# Nanobody design against a protein tyrosine phosphatase

The target is a protein tyrosine phosphatase.

Target sequence: MKRICFVCLGNICRSPMAEFVMKKLDTKHQLEVESRATSNWEHGNPIHKGTRAIFDKYAIPYDSKKRSQMITTKDLEDFDVIIGMDEQNVRDLLDLSAGHFDDKIALFREGGVPDPWYTGDFEETYTLVKTGCLDWLNKLGS

Starting nanobody, numbered sequentially like the target: DVQLQESGGGLVQAGGSLRLSCAASGSTSGVIAYGWWRQAPGKEREFVARILSDGKTLLADSVKGRFTISIDSAENTLALQMNRLKPEDTAVYYCFAFKELYYWGQGTQVTVSS

Here is the predicted structure of the unmutated complex.
């Protein structure tokens, strides 16, 4: 069973959306899915209301007790694949990795996922996240 | 897709220098990192050096102070300057580009004789 971690800046919008969308899509339960932040800006905060609204709208089960937490070097060691939601997330992950775990780090999709914290567009985020999660599920399930 | 071609490998005596080059072509916009890994006979591949798109560099502890990584953005050419070479630096050196996934060159042999 592969352990995967989605990572964004705050772990309240994009990466929690990817986490719970992927869990719903993984109907065969082949993956252990978690999410983390590259920063401590939102540490301990709940999933953003915009992301929760998407979960409610599209009937995506999620853990309402999930809190933002920053990725650690132990996380880099423990996960099999670590997926940054945008290019800056990947650069921050590579910086944390310091070369040791670089081969586990990937970008979610070409061009990344724009941060809805700044755009306000959680529907766009959902569209990109769902498509990308389907692609990743195929890669990881093969 | 990114295509990579290494050059500049060869045979050199211990204490000598080599400069490896890696020409990148194809869809190079959006590359997050370029770098080098190496593989010695009978060993696992090991990280050597990388340069991020924001200019930050990292070198493995085993090569710090001896190797320098650089990129010529106008030429899309990655370089690894290797000074004070040791026999343990003998390996096939692979350049890479990381975009959405890793793209690898074919490798170039570096052999350091004592």
């Amino acid at each position: 069973m592969k352990r995967i971690c989605f990572v964004c800046l705050g772990n309240i919008c994009r990466s929690p959306m990817a986490e719970f969308v992927m869990k719903k899509l993984d109907t065969k339960h082949q993956l252990e899915v978690e999410s983390r932040a590259t920063s401590n800006w939102e540490h301990g905060n709940p999933i953003h209301k915009g992301t929760r609204a998407i979960f409610d709208k599209y009937a995506i089960p999620y853990d309402s007790k999930k809190r933002s937490q920053m990725i650690t070097t132990k996380d880099l060691e423990d996960f099999d694949v670590i997926i940054g939601m945008d290019e800056q997330n990947v650069r921050d992950l590579l910086d944390l990795s310091a070369g040791h775990f670089d081969d586990k780090i990937a970008l979610f999709r070409e061009g990344g996922v724009p941060d809805p914290w700044y755009t306000g567009d959680f529907e766009e985020t959902y569209t990109l996240v769902k498509t990308g999660c389907l692609d990743w599920l195929n890669k990881l399930g093969s | 897709d990114v295509q990579l071609q290494e050059s500049g490998g060869g045979l050199v005596q211990a204490g000598g220098s080599l400069r490896l080059s890696c020409a990148a072509s194809g869809s190079t916009s959006g590359v997050i990192a370029y770098g080098w890994w190496r593989q010695a006979p009978g060993k696992e591949r090991e990280f050597v050096a990388r340069i991020l798109s924001d200019g930050k560099t990292l070198l493995a502890d085993s090569v710090k102070g001896r190797f320098t990584i650089s990129i010529d953005s106008a030429e899309n050419t990655l370089a690894l300057q290797m000074n004070r070479l040791k026999p343990e630096d003998t390996a096939v050196y692979y350049c890479f580009a990381f975009k959405e996934l890793y793209y690898w060159g074919q490798g170039t042999q570096v052999t350091v004789s004592s």

All structures and effects on binding described here are estimates from a structure prediction model, and none was measured.

## CDR3 and the target's acidic residues

The first mutant, K99G+E100L in CDR3, scored below the starting design. The nanobody's Lys99 had formed a salt bridge with target Glu110, while its Glu100 sat close to that same negative charge. The mutant could not be placed reliably on the target. Losing the bridge and loosening the loop with glycine may have outweighed any relief from repulsion, though the two swaps were not separated.

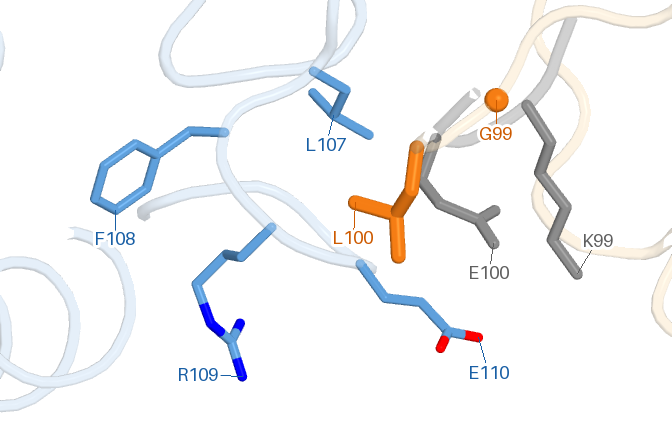
K99G+E100L near target Leu107, Arg109 and Glu110, with old side chains in gray, new ones in orange and target residues in blue. These views use one predicted model apiece and draw its polar contacts as dashes; some don't hold up in repeat predictions, and the text doesn't count them.

Y102F, also in CDR3, decreased predicted affinity. Tyr102 had rested against target Asp102 and hydrogen-bonded to its backbone. Phenylalanine keeps the ring without the hydroxyl, and in this setting the model found no dependable binding mode.

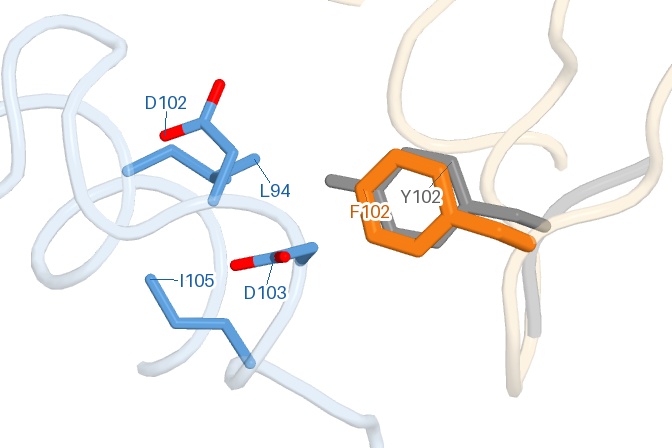
Y102F beside target Leu94, Asp102, Asp103 and Ile105.

## CDR1, CDR2 and the helix around Leu94

R50K in CDR2 made a poorer predicted binder. Arg50 had lain against target Leu94, hydrogen-bonded to its backbone and formed a salt bridge with target Asp102. With lysine the complex became uncertain, suggesting that charge alone was insufficient and that arginine's reach and broad guanidinium group mattered.

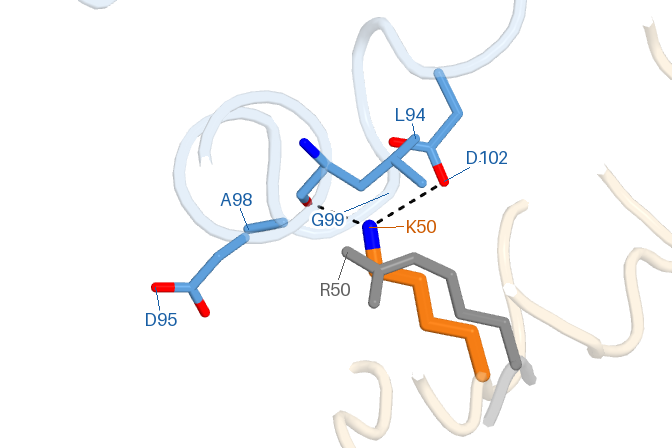
R50K among target Leu94, Asp95, Ala98 and Asp102.

Predicted affinity also fell with I32V+S53L. Ile32 in CDR1 had touched Glu87 and Val90 on the target helix, and Ser53 in CDR2 had hydrogen-bonded to target Arg91. Valine shortens one side chain and leucine removes the other's hydroxyl. Either could explain why no clear pose emerged, so the starting sequence remained the working design.

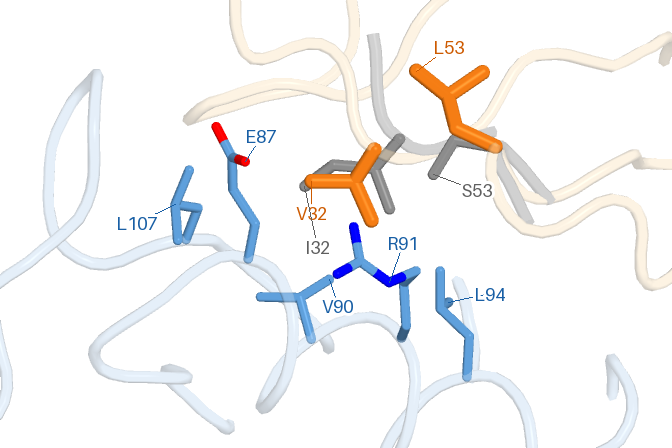
I32V+S53L near target Glu87, Val90, Arg91 and Leu94.

## CDR3 between helix and strand

F98L scored above the starting sequence and became the working design. The nanobody's Phe98 had spanned target Val90 and Leu94 on the helix and Ile105 and Ala106 on the strand, whereas Leu98 kept only Leu94. That loss of contact does not explain the gain, although a smaller hydrophobic side chain may have let CDR3 settle more comfortably.

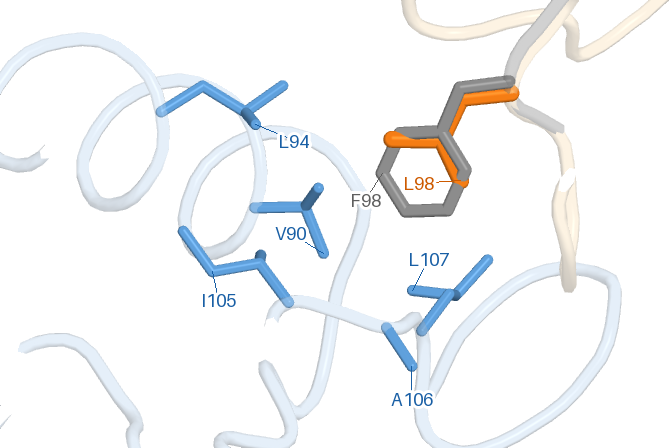
F98L between target Val90, Leu94, Ile105 and Ala106.

On this new background, Y102F increased predicted affinity greatly and was kept. Phe102 gave up the hydrogen bond to the backbone of target Asp102 but stayed against Asp102 and Asp103. Elsewhere, the nanobody's Leu101 reached target Trp136 and Lys139, its Asp54 traded simple contact with target Arg91 for a salt bridge, and its Leu52 eased away from target Leu94.

The same swap had scored poorly alongside Phe98, so its effect depended on position 98. Perhaps the smaller leucine allowed a shift that the tyrosine hydroxyl had still been restraining.

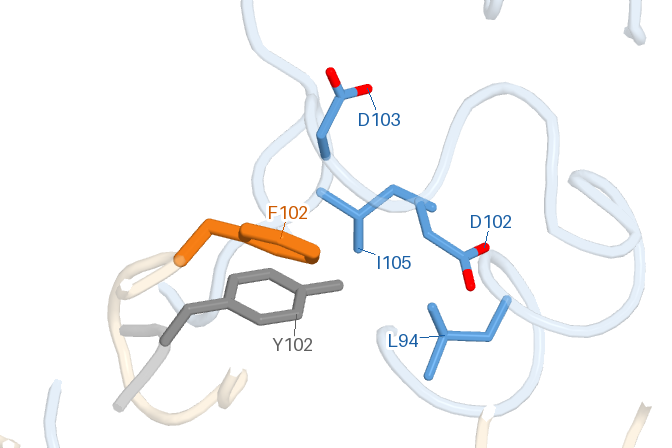
Y102F with target Leu94, Asp102, Asp103 and Ile105.

## Along the Glu87 to Asp95 helix

L52R in CDR2 scored far below the working design. Leu52 had only grazed target Arg91 and Leu94. Arg52 made a salt bridge with target Asp95 but also pressed against the like-charged Arg91, which lost its hydrogen bond to the nanobody's Ser53 and its salt bridge to Asp54. Framework Arg45 gained a bridge to target Asp103. On this background, the new ion pairs apparently did not make up for the disturbance around Arg91.

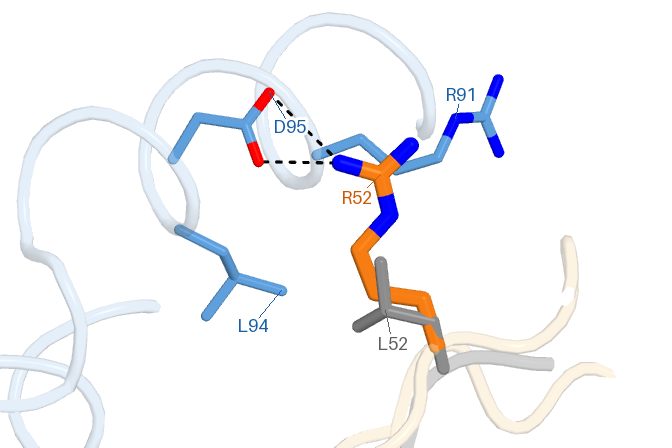
L52R beside target Arg91, Leu94 and Asp95.

Trimming CDR1 with I32A decreased predicted affinity sharply. By now Ile32 touched target Leu107 as well as Glu87 and Val90, linking helix and strand. Alanine is probably too short to cover that surface, and the model could no longer position the nanobody with confidence.

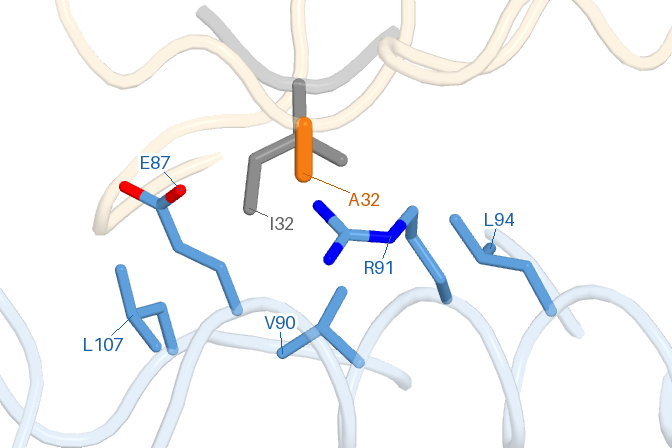
I32A facing target Glu87, Val90 and Leu107.

## The edges of the interface

L101K+F102I in CDR3 was a poorer predicted binder than the working design. Leu101 had leaned on target Trp136 and Lys139, but Lys101 made no lasting contact, plausibly because it offered a positive charge to a hydrophobic ring and another lysine. Ile102 kept target Asp103 while losing Asp102, which the flat phenyl ring had also covered. Either swap could have contributed.

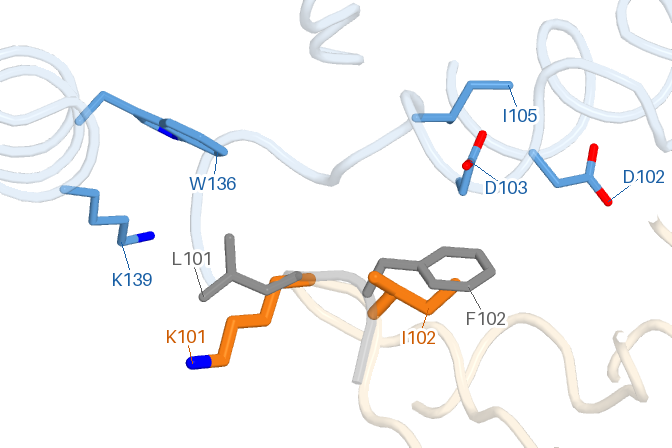
L101K+F102I near target Asp102, Asp103, Trp136 and Lys139.

With S53E+L58S in CDR2, predicted affinity dropped steeply. Ser53 had hydrogen-bonded to target Arg91, whereas Glu53 ended up near target Glu87, acid against acid. Ser58 did not maintain the contact that Leu58 had made with target Ala98, and the bridge from the nanobody's Asp54 to Arg91 disappeared. Repulsion and lost hydrophobic contact were both plausible costs.

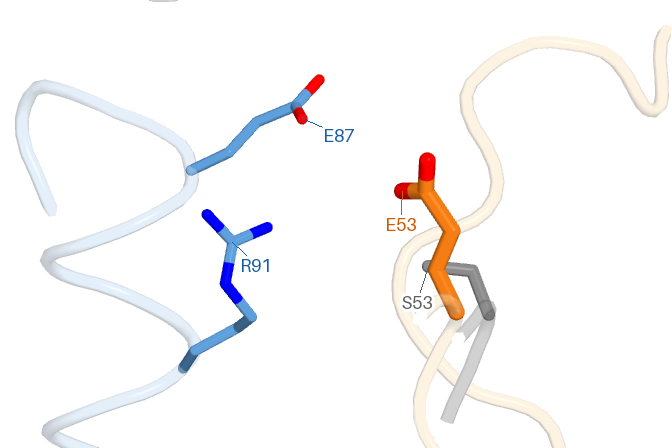
The S53E swap near target Glu87 and Arg91.

## The Leu107 to Glu110 segment and the Leu94 region

E100K in CDR3 left predicted affinity essentially unchanged and was not kept. Glu100 made a main-chain hydrogen bond with the backbone of target Leu107. Lys100 preserved it and added contact with target Arg109 and Trp136, while the nanobody's Asp54 lost its bridge to Arg91. Tolerance of a charge reversal suggested that the backbone bond mattered more here than the charge.

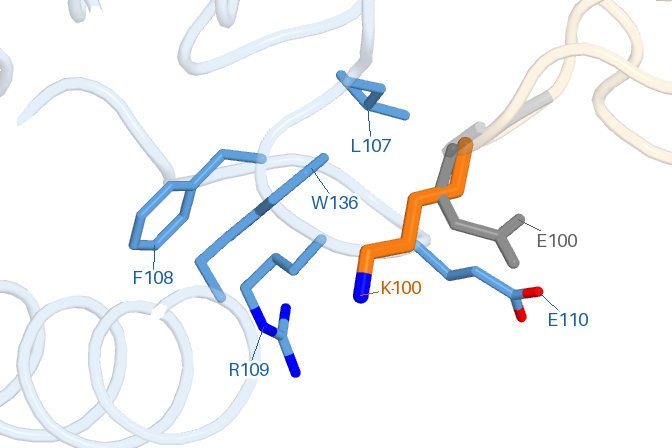
E100K beside target Leu107, Arg109, Glu110 and Trp136.

R50L made a much poorer predicted binder, with no trustworthy pose. Leucine could in principle supply hydrophobic contact with target Leu94, but it can replace neither arginine's hydrogen bond to that residue's backbone nor its salt bridge to target Asp102.

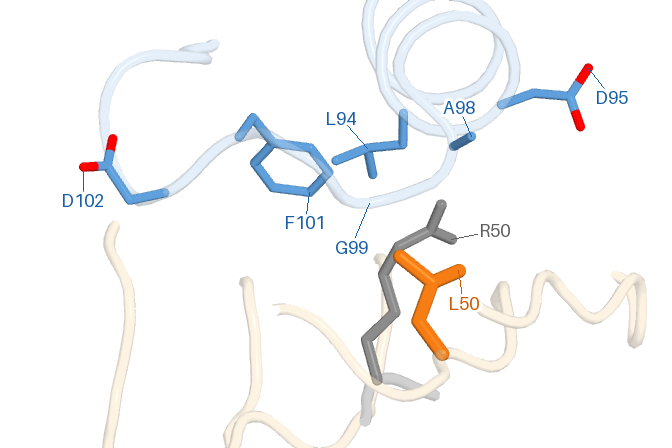
R50L near target Leu94, Asp95, Ala98 and Asp102.

E100L scored about level with the working design, which therefore stayed as it was. Leu100 retained the backbone bond to target Leu107 and nestled against Leu107, Arg109 and Glu110, while the Asp54 bridge to target Arg91 was again lost. This tolerance pointed toward K99G as the liability in the first mutant, although the background had since changed.

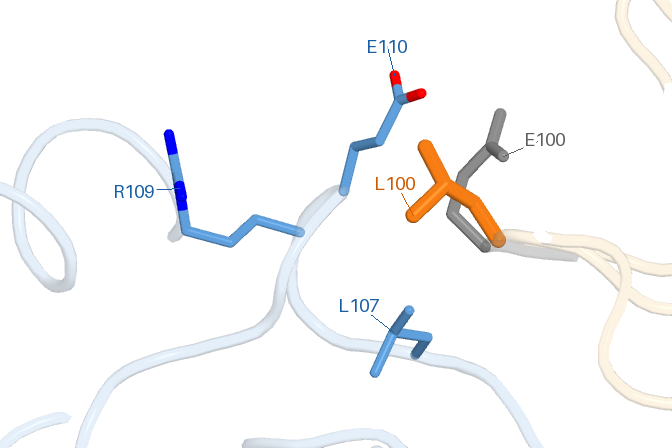
E100L alongside target Leu107, Arg109 and Glu110.

A33D in CDR1 brought a large decrease in predicted affinity. Ala33 had only brushed target Leu94, yet with aspartate the model did not settle on a complex. A carboxylate beside a hydrophobic side chain would give up water without gaining a partner, which may explain the cost at so light a contact.

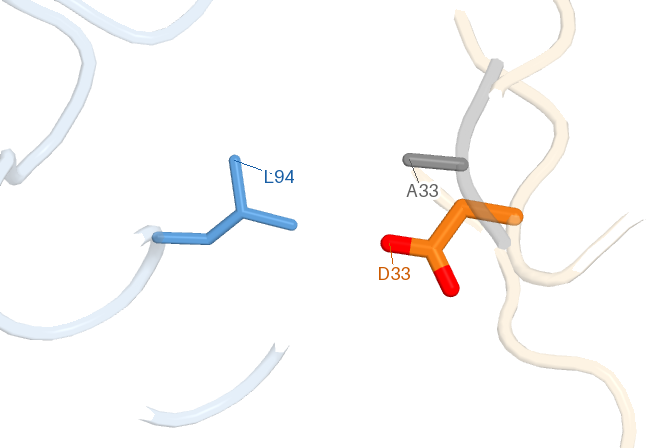
A33D next to target Leu94.

R50Q scored far below the working design and likewise left the binding mode unresolved. Glutamine can donate hydrogen bonds, but it is neutral and shorter than arginine. It presumably could not link the backbone of target Leu94 to Asp102 as Arg50 had.

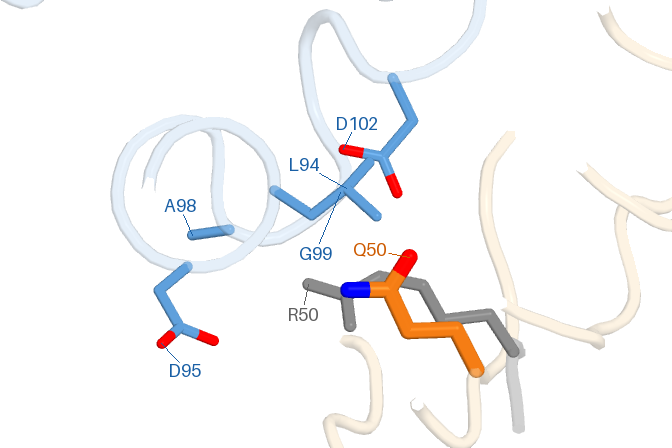
R50Q among target Leu94, Asp95, Ala98 and Asp102.

## CDR3 near Trp136 and CDR2 across the helix

L101Y was a far poorer predicted binder. Where Leu101 had met both target Trp136 and Lys139, tyrosine only skimmed Lys139, and the nanobody's Asp54 lost its bridge to target Arg91. The larger, more rigid side chain seemed unable to use the surface that leucine had fitted.

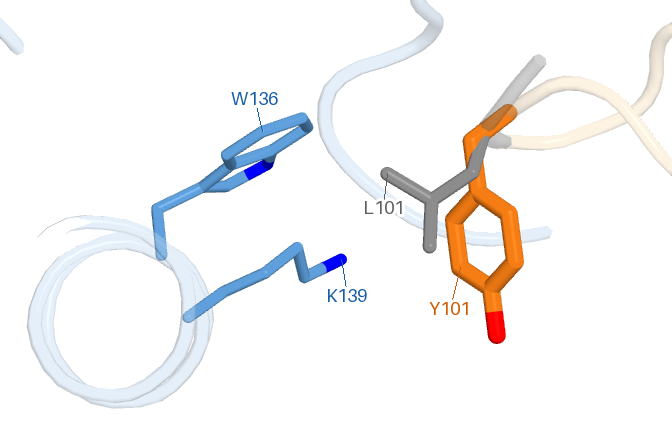
L101Y near target Trp136 and Lys139.

L52R+E100Q increased predicted affinity and became the working design. Gln100 kept the main-chain bond to target Leu107, lay against Leu107 and Arg109, and added a hydrogen bond to the backbone of Phe108. Arg52, replacing the lightly engaged leucine, again bridged to target Asp95 and sat against the like-charged Arg91, but now also hydrogen-bonded to the Arg91 backbone. The nanobody's Ser53 and Asp54 lost their bonds to Arg91, as they had before.

Since L52R alone had scored far lower on the same background, E100Q made the difference in the presence of Arg52, perhaps by securing CDR3 to the target backbone. E100Q was never tried alone, so whether Arg52 helped or was merely tolerated remained open.

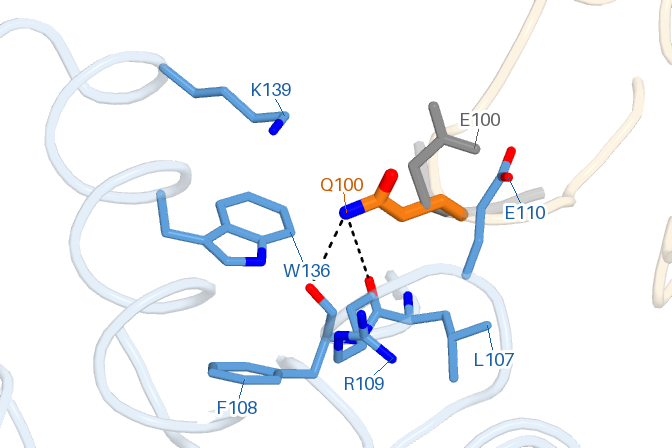
The E100Q swap beside target Leu107, Phe108, Arg109 and Glu110.

R50H scored below this working design. His50 still hydrogen-bonded to target Asp102, but the salt bridge and the interactions with Leu94 were gone, and the nanobody's Gln100 lost touch with target Arg109. A shorter, mostly neutral side chain could apparently do only part of arginine's job.

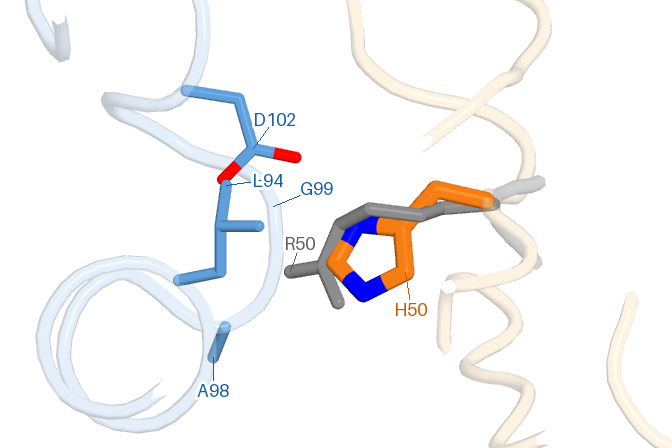
R50H near target Leu94, Ala98, Gly99 and Asp102.

## The whole interface

The best design overall carried L52R+F98L+E100Q+Y102F. It was a far better predicted binder than the starting nanobody, and its interface was modelled with confidence.

Final sequence: DVQLQESGGGLVQAGGSLRLSCAASGSTSGVIAYGWWRQAPGKEREFVARIRSDGKTLLADSVKGRFTISIDSAENTLALQMNRLKPEDTAVYYCFALKQLFYWGQGTQVTVSS

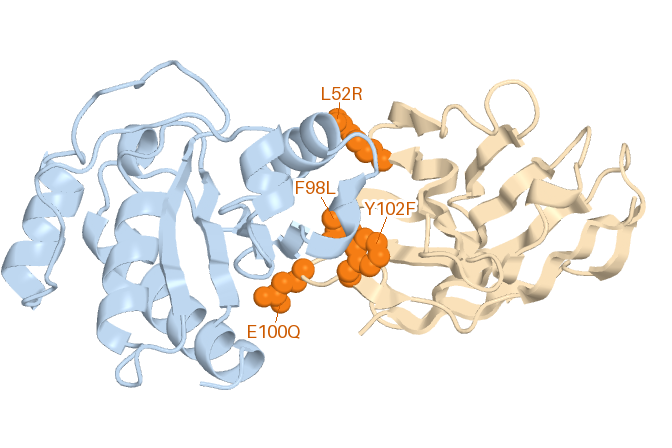
The final complex, with the target in pale blue, the nanobody in pale orange and the side chains that differ from the start as orange spheres.

## What this target wants from a binder

The predictions favored arginine at nanobody position 50, joining the backbone of target Leu94 to Asp102. Lysine, leucine, glutamine and histidine all scored lower. Around it they favored well-fitted hydrophobic side chains: Ile32 against target Glu87, Val90 and Leu107, Leu98 against Leu94 and Ile105, and Leu101 against Trp136 and Lys139. Phe102, covering target Asp102 and Asp103, was preferred to tyrosine only once Leu98 was present.

Position 100 paired with the backbone of target Leu107 and tolerated acidic, basic and hydrophobic side chains. Glutamine there added a bond to the Phe108 backbone, and Arg52, bridging to target Asp95, was favored only in its company. The best design also retained salt bridges from Lys56 to target Asp95 and from Lys99 to Glu110, with Trp37, Phe47 and Leu58 touching target Asp103, Gly99 and Ala98, respectively. None of these retained residues was changed on its own.

The predictions argued against shrinking position 32 to alanine, placing an acid at 33 beside target Leu94, or putting tyrosine at 101. More tentatively, since the evidence came from double mutants, they disfavored glycine at 99, lysine at 101, isoleucine at 102, serine at 58 and glutamate at 53 near target Glu87. Extra contacts did not reliably raise predicted affinity, and a swap that scored poorly in one setting could be favored after another position had changed.